A lone histidine projects from the first helix of ribosome-binding factor A, the target here, from an unclassified Spirochaetota bacterium. It lies toward one end of a long binding site that also takes in an arginine, a nonpolar loop and strand, and one face of the C-terminal helix.

Target sequence: MSEVRQKRVESLIREHVAALIHSQTIKDPRVLPLAVVTQVAASNDLKHAKVFISCYDAALRAHCVEALNHAAGFVQREIAGGLRLRFVPRLTFVEDSSIEQGFRIAQKLREISKE

Starting minibinder, 69 residues: HPPSLAERVILALLGIAEDAFDVYDRFRRVARRRGRRVSPEAFALAEQLGDFAERLSRNMTRDLAIVRR

Co-folded model of the target and the binder:
Amino acid sequence: MSEVRQKRVESLIREHVAALIHSQTIKDPRVLPLAVVTQVAASNDLKHAKVFISCYDAALRAHCVEALNHAAGFVQREIAGGLRLRFVPRLTFVEDSSIEQGFRIAQKLREISKE
Amino acid sequence: HPPSLAERVILALLGIAEDAFDVYDRFRRVARRRGRRVSPEAFALAEQLGDFAERLSRNMTRDLAIVRR
């Protein structure tokens, strides 16, 4: 039962944070509109959540995560209003290399698939 | 109405997922023809690409529905 609530909170956070990023509501130019929220991992007590951010370029990804962490309080307030949660988790943004890895794998498979 | 910035971004990311699916599908056709000449490492990479494309497509499809509401 608590796992179901945890997964619901994680899904809601992902949706709201992704919307803020894609719509450029966060007014720091380092927050790239093409950055993807790949997953959210909330703690068992729902006091903290890690938000995983990916894009293809490692340097841009690092700058984006830094900016998001600088704006974490703003993001928490924005999603708290939309979620109507009594205890909105404190957010920490972390890098995820999955998009960069996906591009790299696609290139390797393209080369392997040549006859 | 013209698509919003968010909608355009999400559609671009869906295109990336579609391209990844195309690469995966091409690999599967080549692997069928080559049989044992395709390494286990290549199959592992293909599974990773398929998983990546599926997750990206799923997430962006959900985001698109939200933006269009």

All structures and outcomes below were computed rather than measured, and real binding may differ.

The starting binder laid two helices across the site. Its V23, F27, L45, A46 and L49 gathered around target L109 on the C-terminal helix, while its A6, I10 and D63 met the histidine, H22. Each variant was made from the best design so far and compared with it.

## F27D and L45I

Computationally, the binder carrying F27D and L45I bound far less favorably than the starting design. In helix 1, binder F27 had rested against target L109 and I112, and in helix 2, L45 had met target I105, K108 and L109. The variant could not be placed reliably, so its contacts are unknown. A carboxylate would plausibly suit this greasy surface poorly, but neither substitution was tested alone.

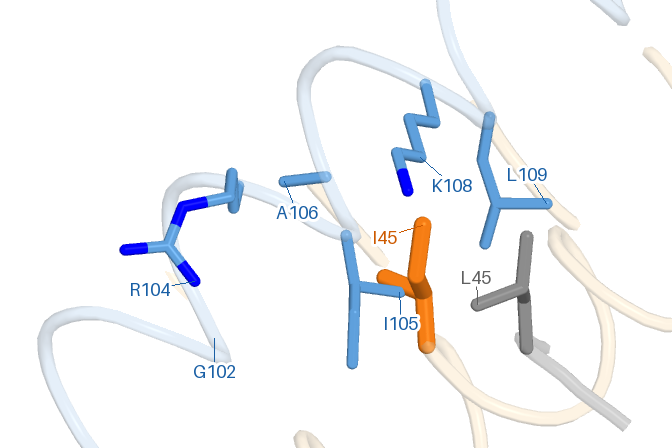
L45I near target I105, K108 and L109 in superimposed designs, with the old side chain gray, the new one orange and target residues blue. These views use one predicted model apiece and draw its polar contacts as dashes; only those that persist from model to model count as bonds in the text.

## A6V

Upon A6V, the complex was predicted to form more readily. Alanine at this position early in helix 1 had reached only target H22, whereas valine also touched P33 and L34 in the target's loop. Its extra methyl groups probably filled space between histidine and loop. Elsewhere, binder N59 gained a hydrogen bond to target R14. A6V was carried forward.

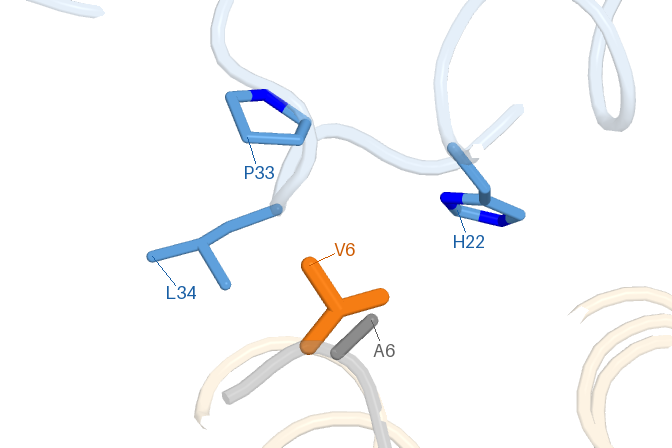
A6V beside target H22, P33 and L34, with the designs superimposed.

## L13M and L45A

L13M with L45A was likely a large setback for modelled binding. In helix 1, methionine traded leucine's contact with target V36 for I99. Alanine at binder position 45 only grazed target I105 and L109. Binder Q48 also left target I105, and binder R34 lost its hydrogen bond to the target's K114 backbone. Thinner coverage of the C-terminal helix may have contributed.

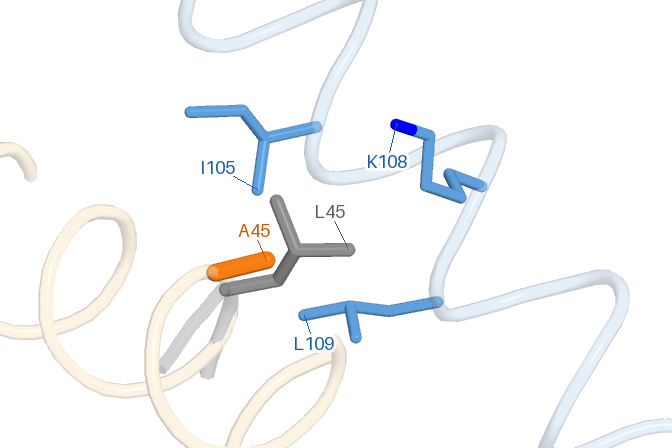
L45A with target I105, K108 and L109.

## L5V and F52G

For the variant with L5V and F52G, predicted binding deteriorated sharply. Binder L5 had touched target L34, and F52 in helix 2 had covered target S98, I99 and G102. No trustworthy arrangement of the new complex emerged. Glycine removes the whole aromatic side chain and tends to destabilize helices, a plausible cause, although L5V may share the responsibility.

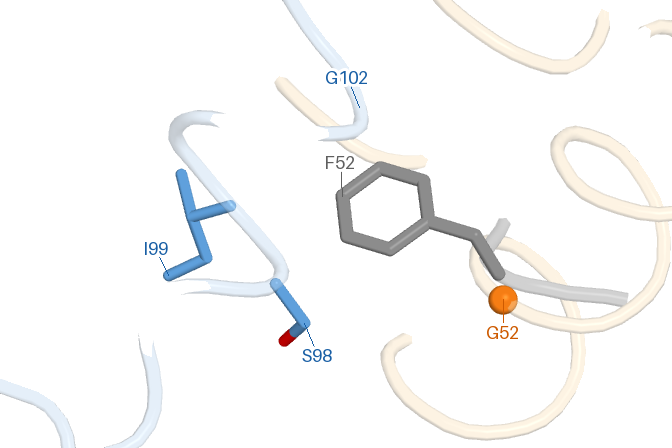
F52G with target S98, I99 and G102.

## V6F and Q48M

Consider V6F with Q48M. Relative to the best design so far, the expected affinity was lowered. Phenylalanine kept target H22 and P33 but exchanged L34 for V36, while methionine in helix 2 met target I105 just as glutamine had. Binder D63 lost its hydrogen bond to target H22, and binder I66 left target A19. These losses suggest that the ring crowded the histidine's surroundings, though its effect was not isolated.

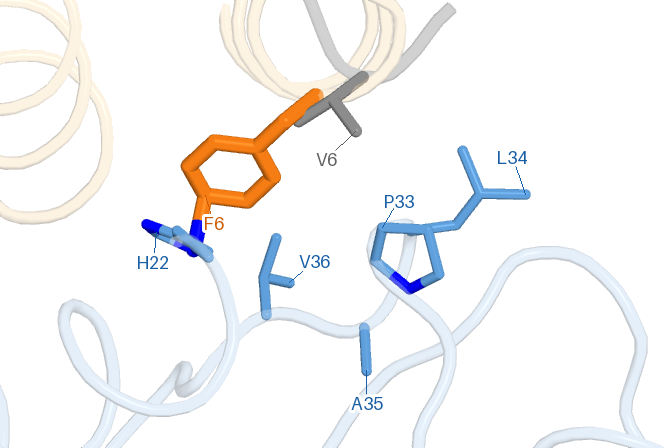
V6F among target H22, P33, L34 and V36.

## I10N

In the computed complex, the binder carrying I10N bound much less favorably. This helix 1 isoleucine had only brushed target H22, and asparagine made no lasting target contact. So small a change hardly explains the result. Asparagine is polar and a poor helix former, so it may have unsettled the binder itself.

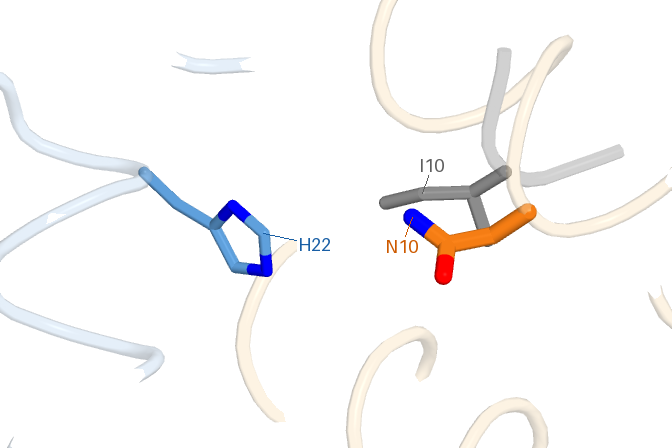
I10N near target H22.

## L49F

With L49F, the modelled complex formed far less readily. The leucine in helix 2 had nestled against target I105, A106 and L109. Phenylalanine retained these and added target G102, but neighboring binder L45 lost touch with target L109. The rigid ring may have been too bulky for the helices to sit snugly together. Reaching more residues need not mean fitting better.

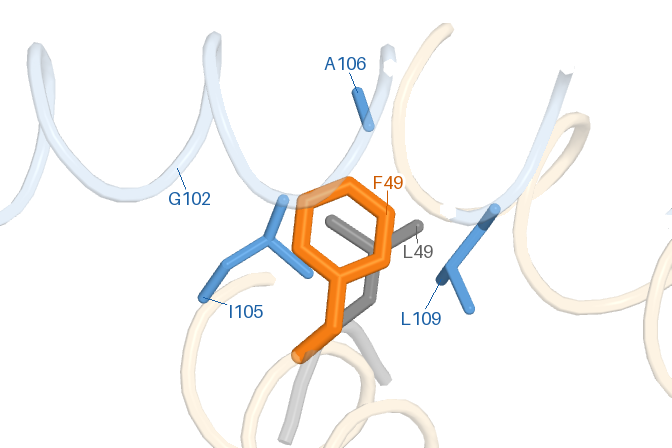
L49F against target G102, I105, A106 and L109.

## V23S and A46L

V23S with A46L was predicted to be a major setback. In helix 1, V23 had engaged target A106, L109 and R110, but serine merely skimmed A106 and R110. In helix 2, leucine made less contact with target L109 than the smaller alanine had. Binder R26 also left target S113 and came near the like-charged R110, and binder R34 lost its bond to the target's K114 backbone. Shrinking one side chain while enlarging the other probably distorted the fit around the target helix.

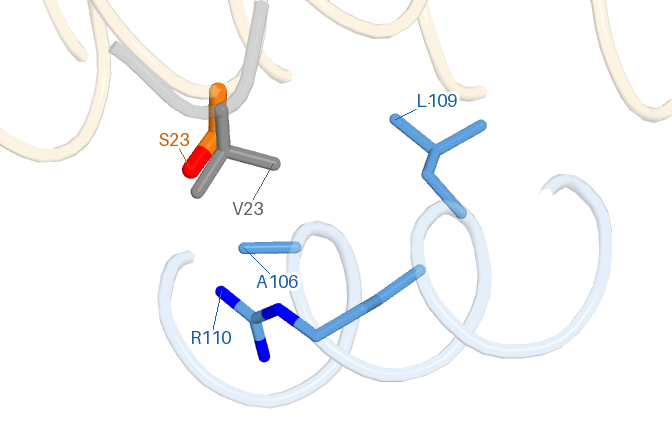
V23S with target A106, L109 and R110.

## F52R and V67Y

For the variant with F52R and V67Y, computed binding deteriorated greatly. Arginine replaced the ring's contacts with hydrogen bonds to target Q101 and the S98 backbone, plus a contact with I105. Tyrosine, near the end of helix 2, touched target H22 as valine had. Binder V6 lost target P33, binder D63 its bond to target H22, and binder I66 its contact with target A19. The new polar bonds apparently could not compensate.

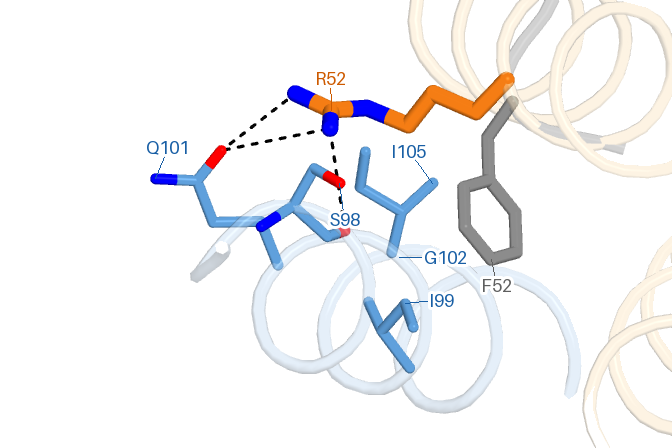
F52R with target S98, I99, Q101, G102 and I105.

## F27Y

Consider F27Y, which added just a hydroxyl group. Predicted affinity fell far below that of the best design so far. Tyrosine lay against target L109 and I112 as phenylalanine had, and binder R34 even gained a hydrogen bond to the target's E115 backbone. The contacts do not explain the loss, though burying a hydroxyl without a partner is one possible cost.

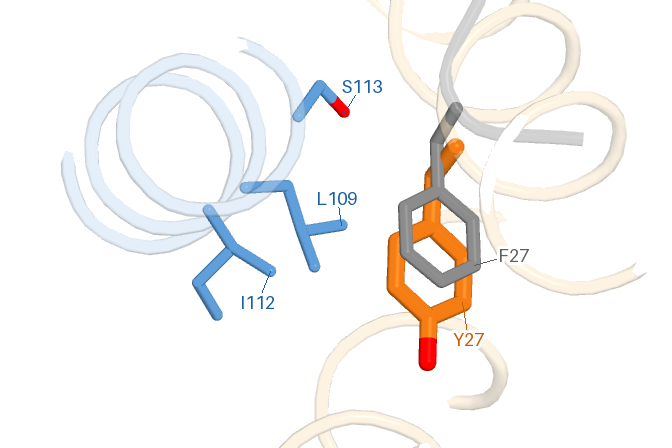
F27Y beside target L109, I112 and S113.

## I16V and D63E

Computationally, the binder carrying I16V and D63E bound far less favorably. Valine in helix 1 preserved the contact with target F103. In helix 2, D63 had formed a salt bridge with target R14 while lying against H22 and hydrogen bonding to it. Glutamate kept that hydrogen bond but lost the salt bridge, and binder I66 left target A19. The extra methylene may have misplaced the charge, although I16V could also have mattered.

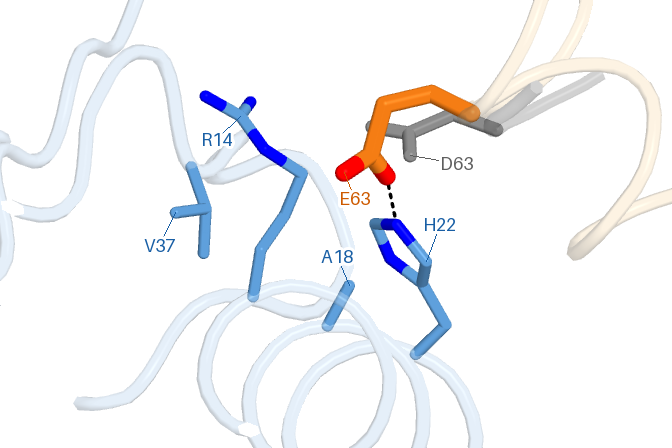
D63E with target R14, A18, H22 and V37.

## I16Q and D63N

Upon I16Q and D63N, the complex was expected to form much less readily. Glutamine still met target F103, but asparagine gave up target R14 and H22 for a hydrogen bond to the V37 backbone. Binder R62 now sat near target R14, a potentially repulsive pairing, while binder L56 gained target I99 and binder L45 lost target K108. Both replacements of D63 broke the salt bridge, which suggests that it matters, but both came with a substitution at binder position 16.

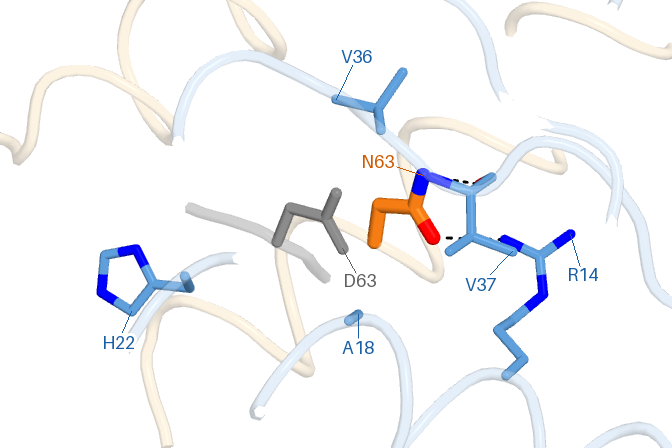
D63N with target R14, H22, V36 and V37.

## L49I

L49I was likely a severe setback for predicted binding. Isoleucine kept target I105 and A106 and gained G102, but lost L109. It has leucine's volume yet branches nearer the backbone. Together with L49F, this suggests that the position needed leucine's particular shape as well as its nonpolar character.

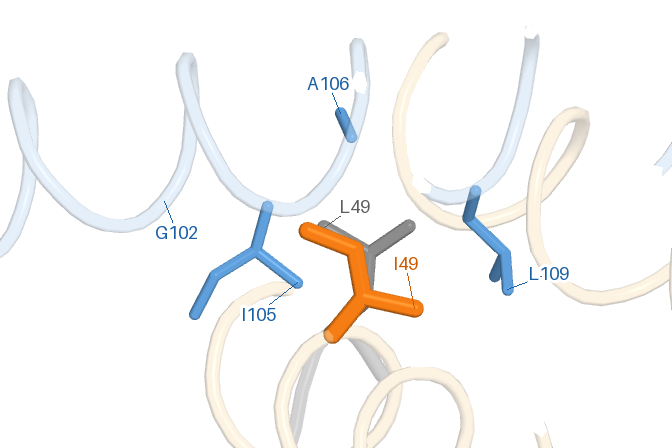
L49I against target G102, I105, A106 and L109.

## A20F and R62Q

For the variant with A20F and R62Q, modelled binding improved. A20 in helix 1 had made no consistent target contact, whereas phenylalanine reached target G102, F103 and A106. R62 in helix 2 had only grazed target S11 and R14, whereas glutamine hydrogen bonded to R14 and E15 and rested against the latter.

The ring probably filled a vacant nonpolar space, and the neutral amide removed a positive charge near the target's arginine. Either or both could explain the gain, which came even though binder L45 lost target K108 and L109, and binder F52 lost target G102. Both substitutions were carried forward alongside A6V.

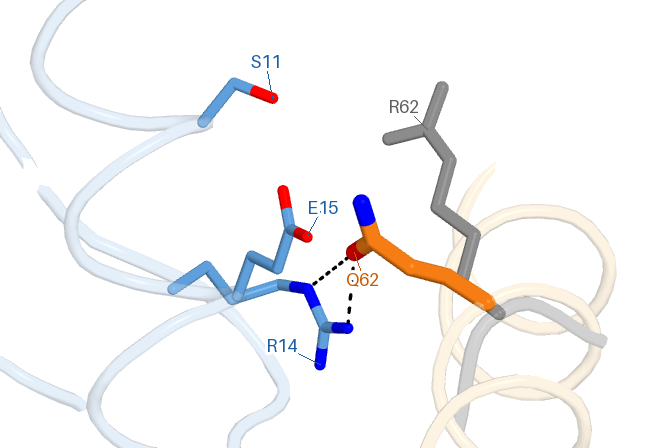
R62Q with target S11, R14 and E15.

## L13M and F52S

Consider L13M with F52S. Against the new best design so far, computed affinity was lowered. Methionine kept target V36 and added I99, but serine held none of the ring's contacts with target S98 and I99. Binder Q62 also lost its hydrogen bond to target E15. Every replacement of binder F52 fared worse, consistent with a useful ring there, although none was made alone.

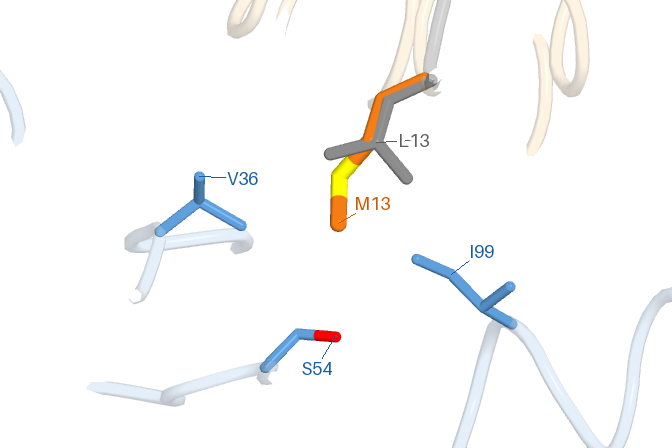
L13M with target V36, S54 and I99.

## A46S

The binder carrying A46S was predicted to bind comparably to the best design so far. Serine touched target L109 as alanine had, and was presumably small enough to fit the same space. The substitution was not kept.

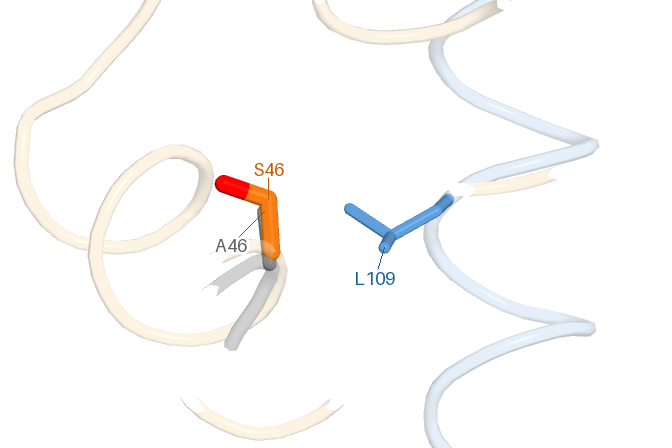
A46S beside target L109.

## A42M

Upon A42M, the modelled complex formed about as readily. Alanine in helix 2 had lightly brushed target L109 and I112. Methionine made fuller contact with I112 and reached target K108, but binder F27 lost I112. Gain and loss may have cancelled, and alanine was retained.

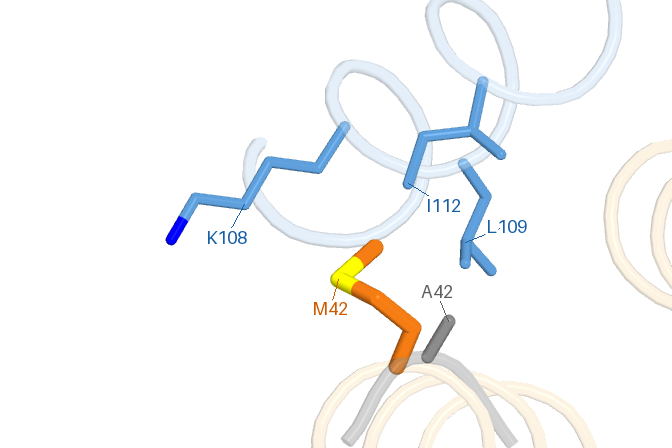
A42M with target K108, L109 and I112.

## A42Y and N59R

A42Y with N59R was likely a setback for computed binding. Tyrosine settled against target L109. In helix 2, arginine preserved N59's backbone-mediated hydrogen bonds with target R14 and T38, but lost the additional bond to R14 and brought a positive charge beside it. Binder Q62 also lost hold of target E15. Repulsion is a reasonable explanation, though the tyrosine's share is unknown.

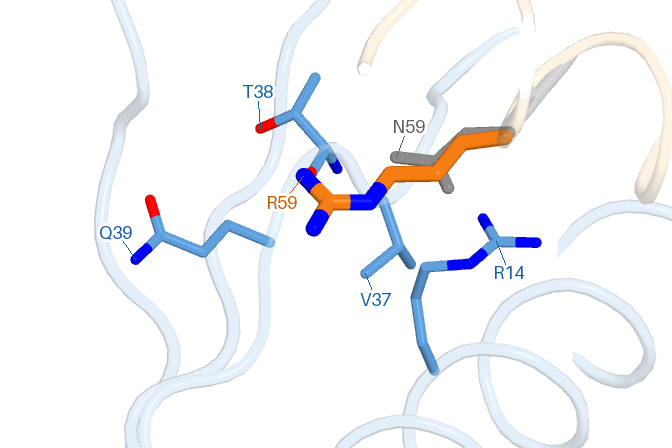
N59R with target R14, V37, T38 and Q39.

## What the predictions favor

The best design overall carried A6V, A20F and R62Q. It was predicted to bind far better than the start, with a confidently modelled interface.

Final sequence: HPPSLVERVILALLGIAEDFFDVYDRFRRVARRRGRRVSPEAFALAEQLGDFAERLSRNMTQDLAIVRR

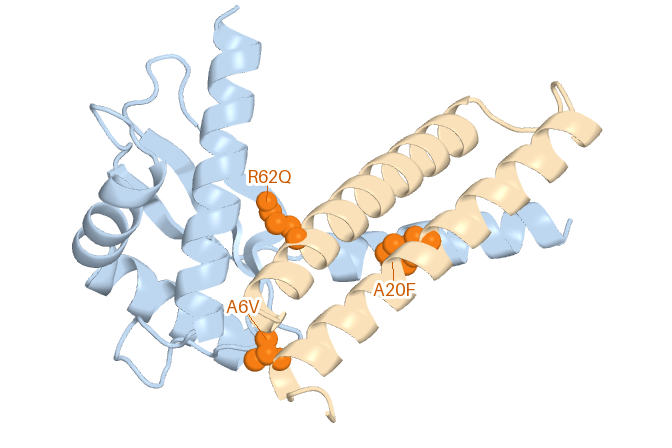
The final complex, with the target pale blue, the binder pale orange and the side chains from A6V, A20F and R62Q as orange spheres.

Along the target's C-terminal helix, from S98 to I112, the predictions favor closely fitted nonpolar side chains. The clearest cases are binder L49 and F27, where even conservative single substitutions were costly. Paired substitutions more tentatively support phenylalanines at binder positions 20 and 52, valine at 23 and leucine at 45. Position 46 accepted a small residue, alanine or serine, and 42 tolerated methionine.

At the other end, the predictions favor valine at binder position 6 against target H22, P33 and L34, with isoleucine retained at binder position 10. Around target R14 and E15 they favor neutral amides at binder positions 59 and 62, and an aspartate at 63 that links target R14 and H22. They argue against positive charge beside target R14, bulky rings at binder positions 6 and 49, and replacing the binder's larger nonpolar contact residues with tiny or polar ones.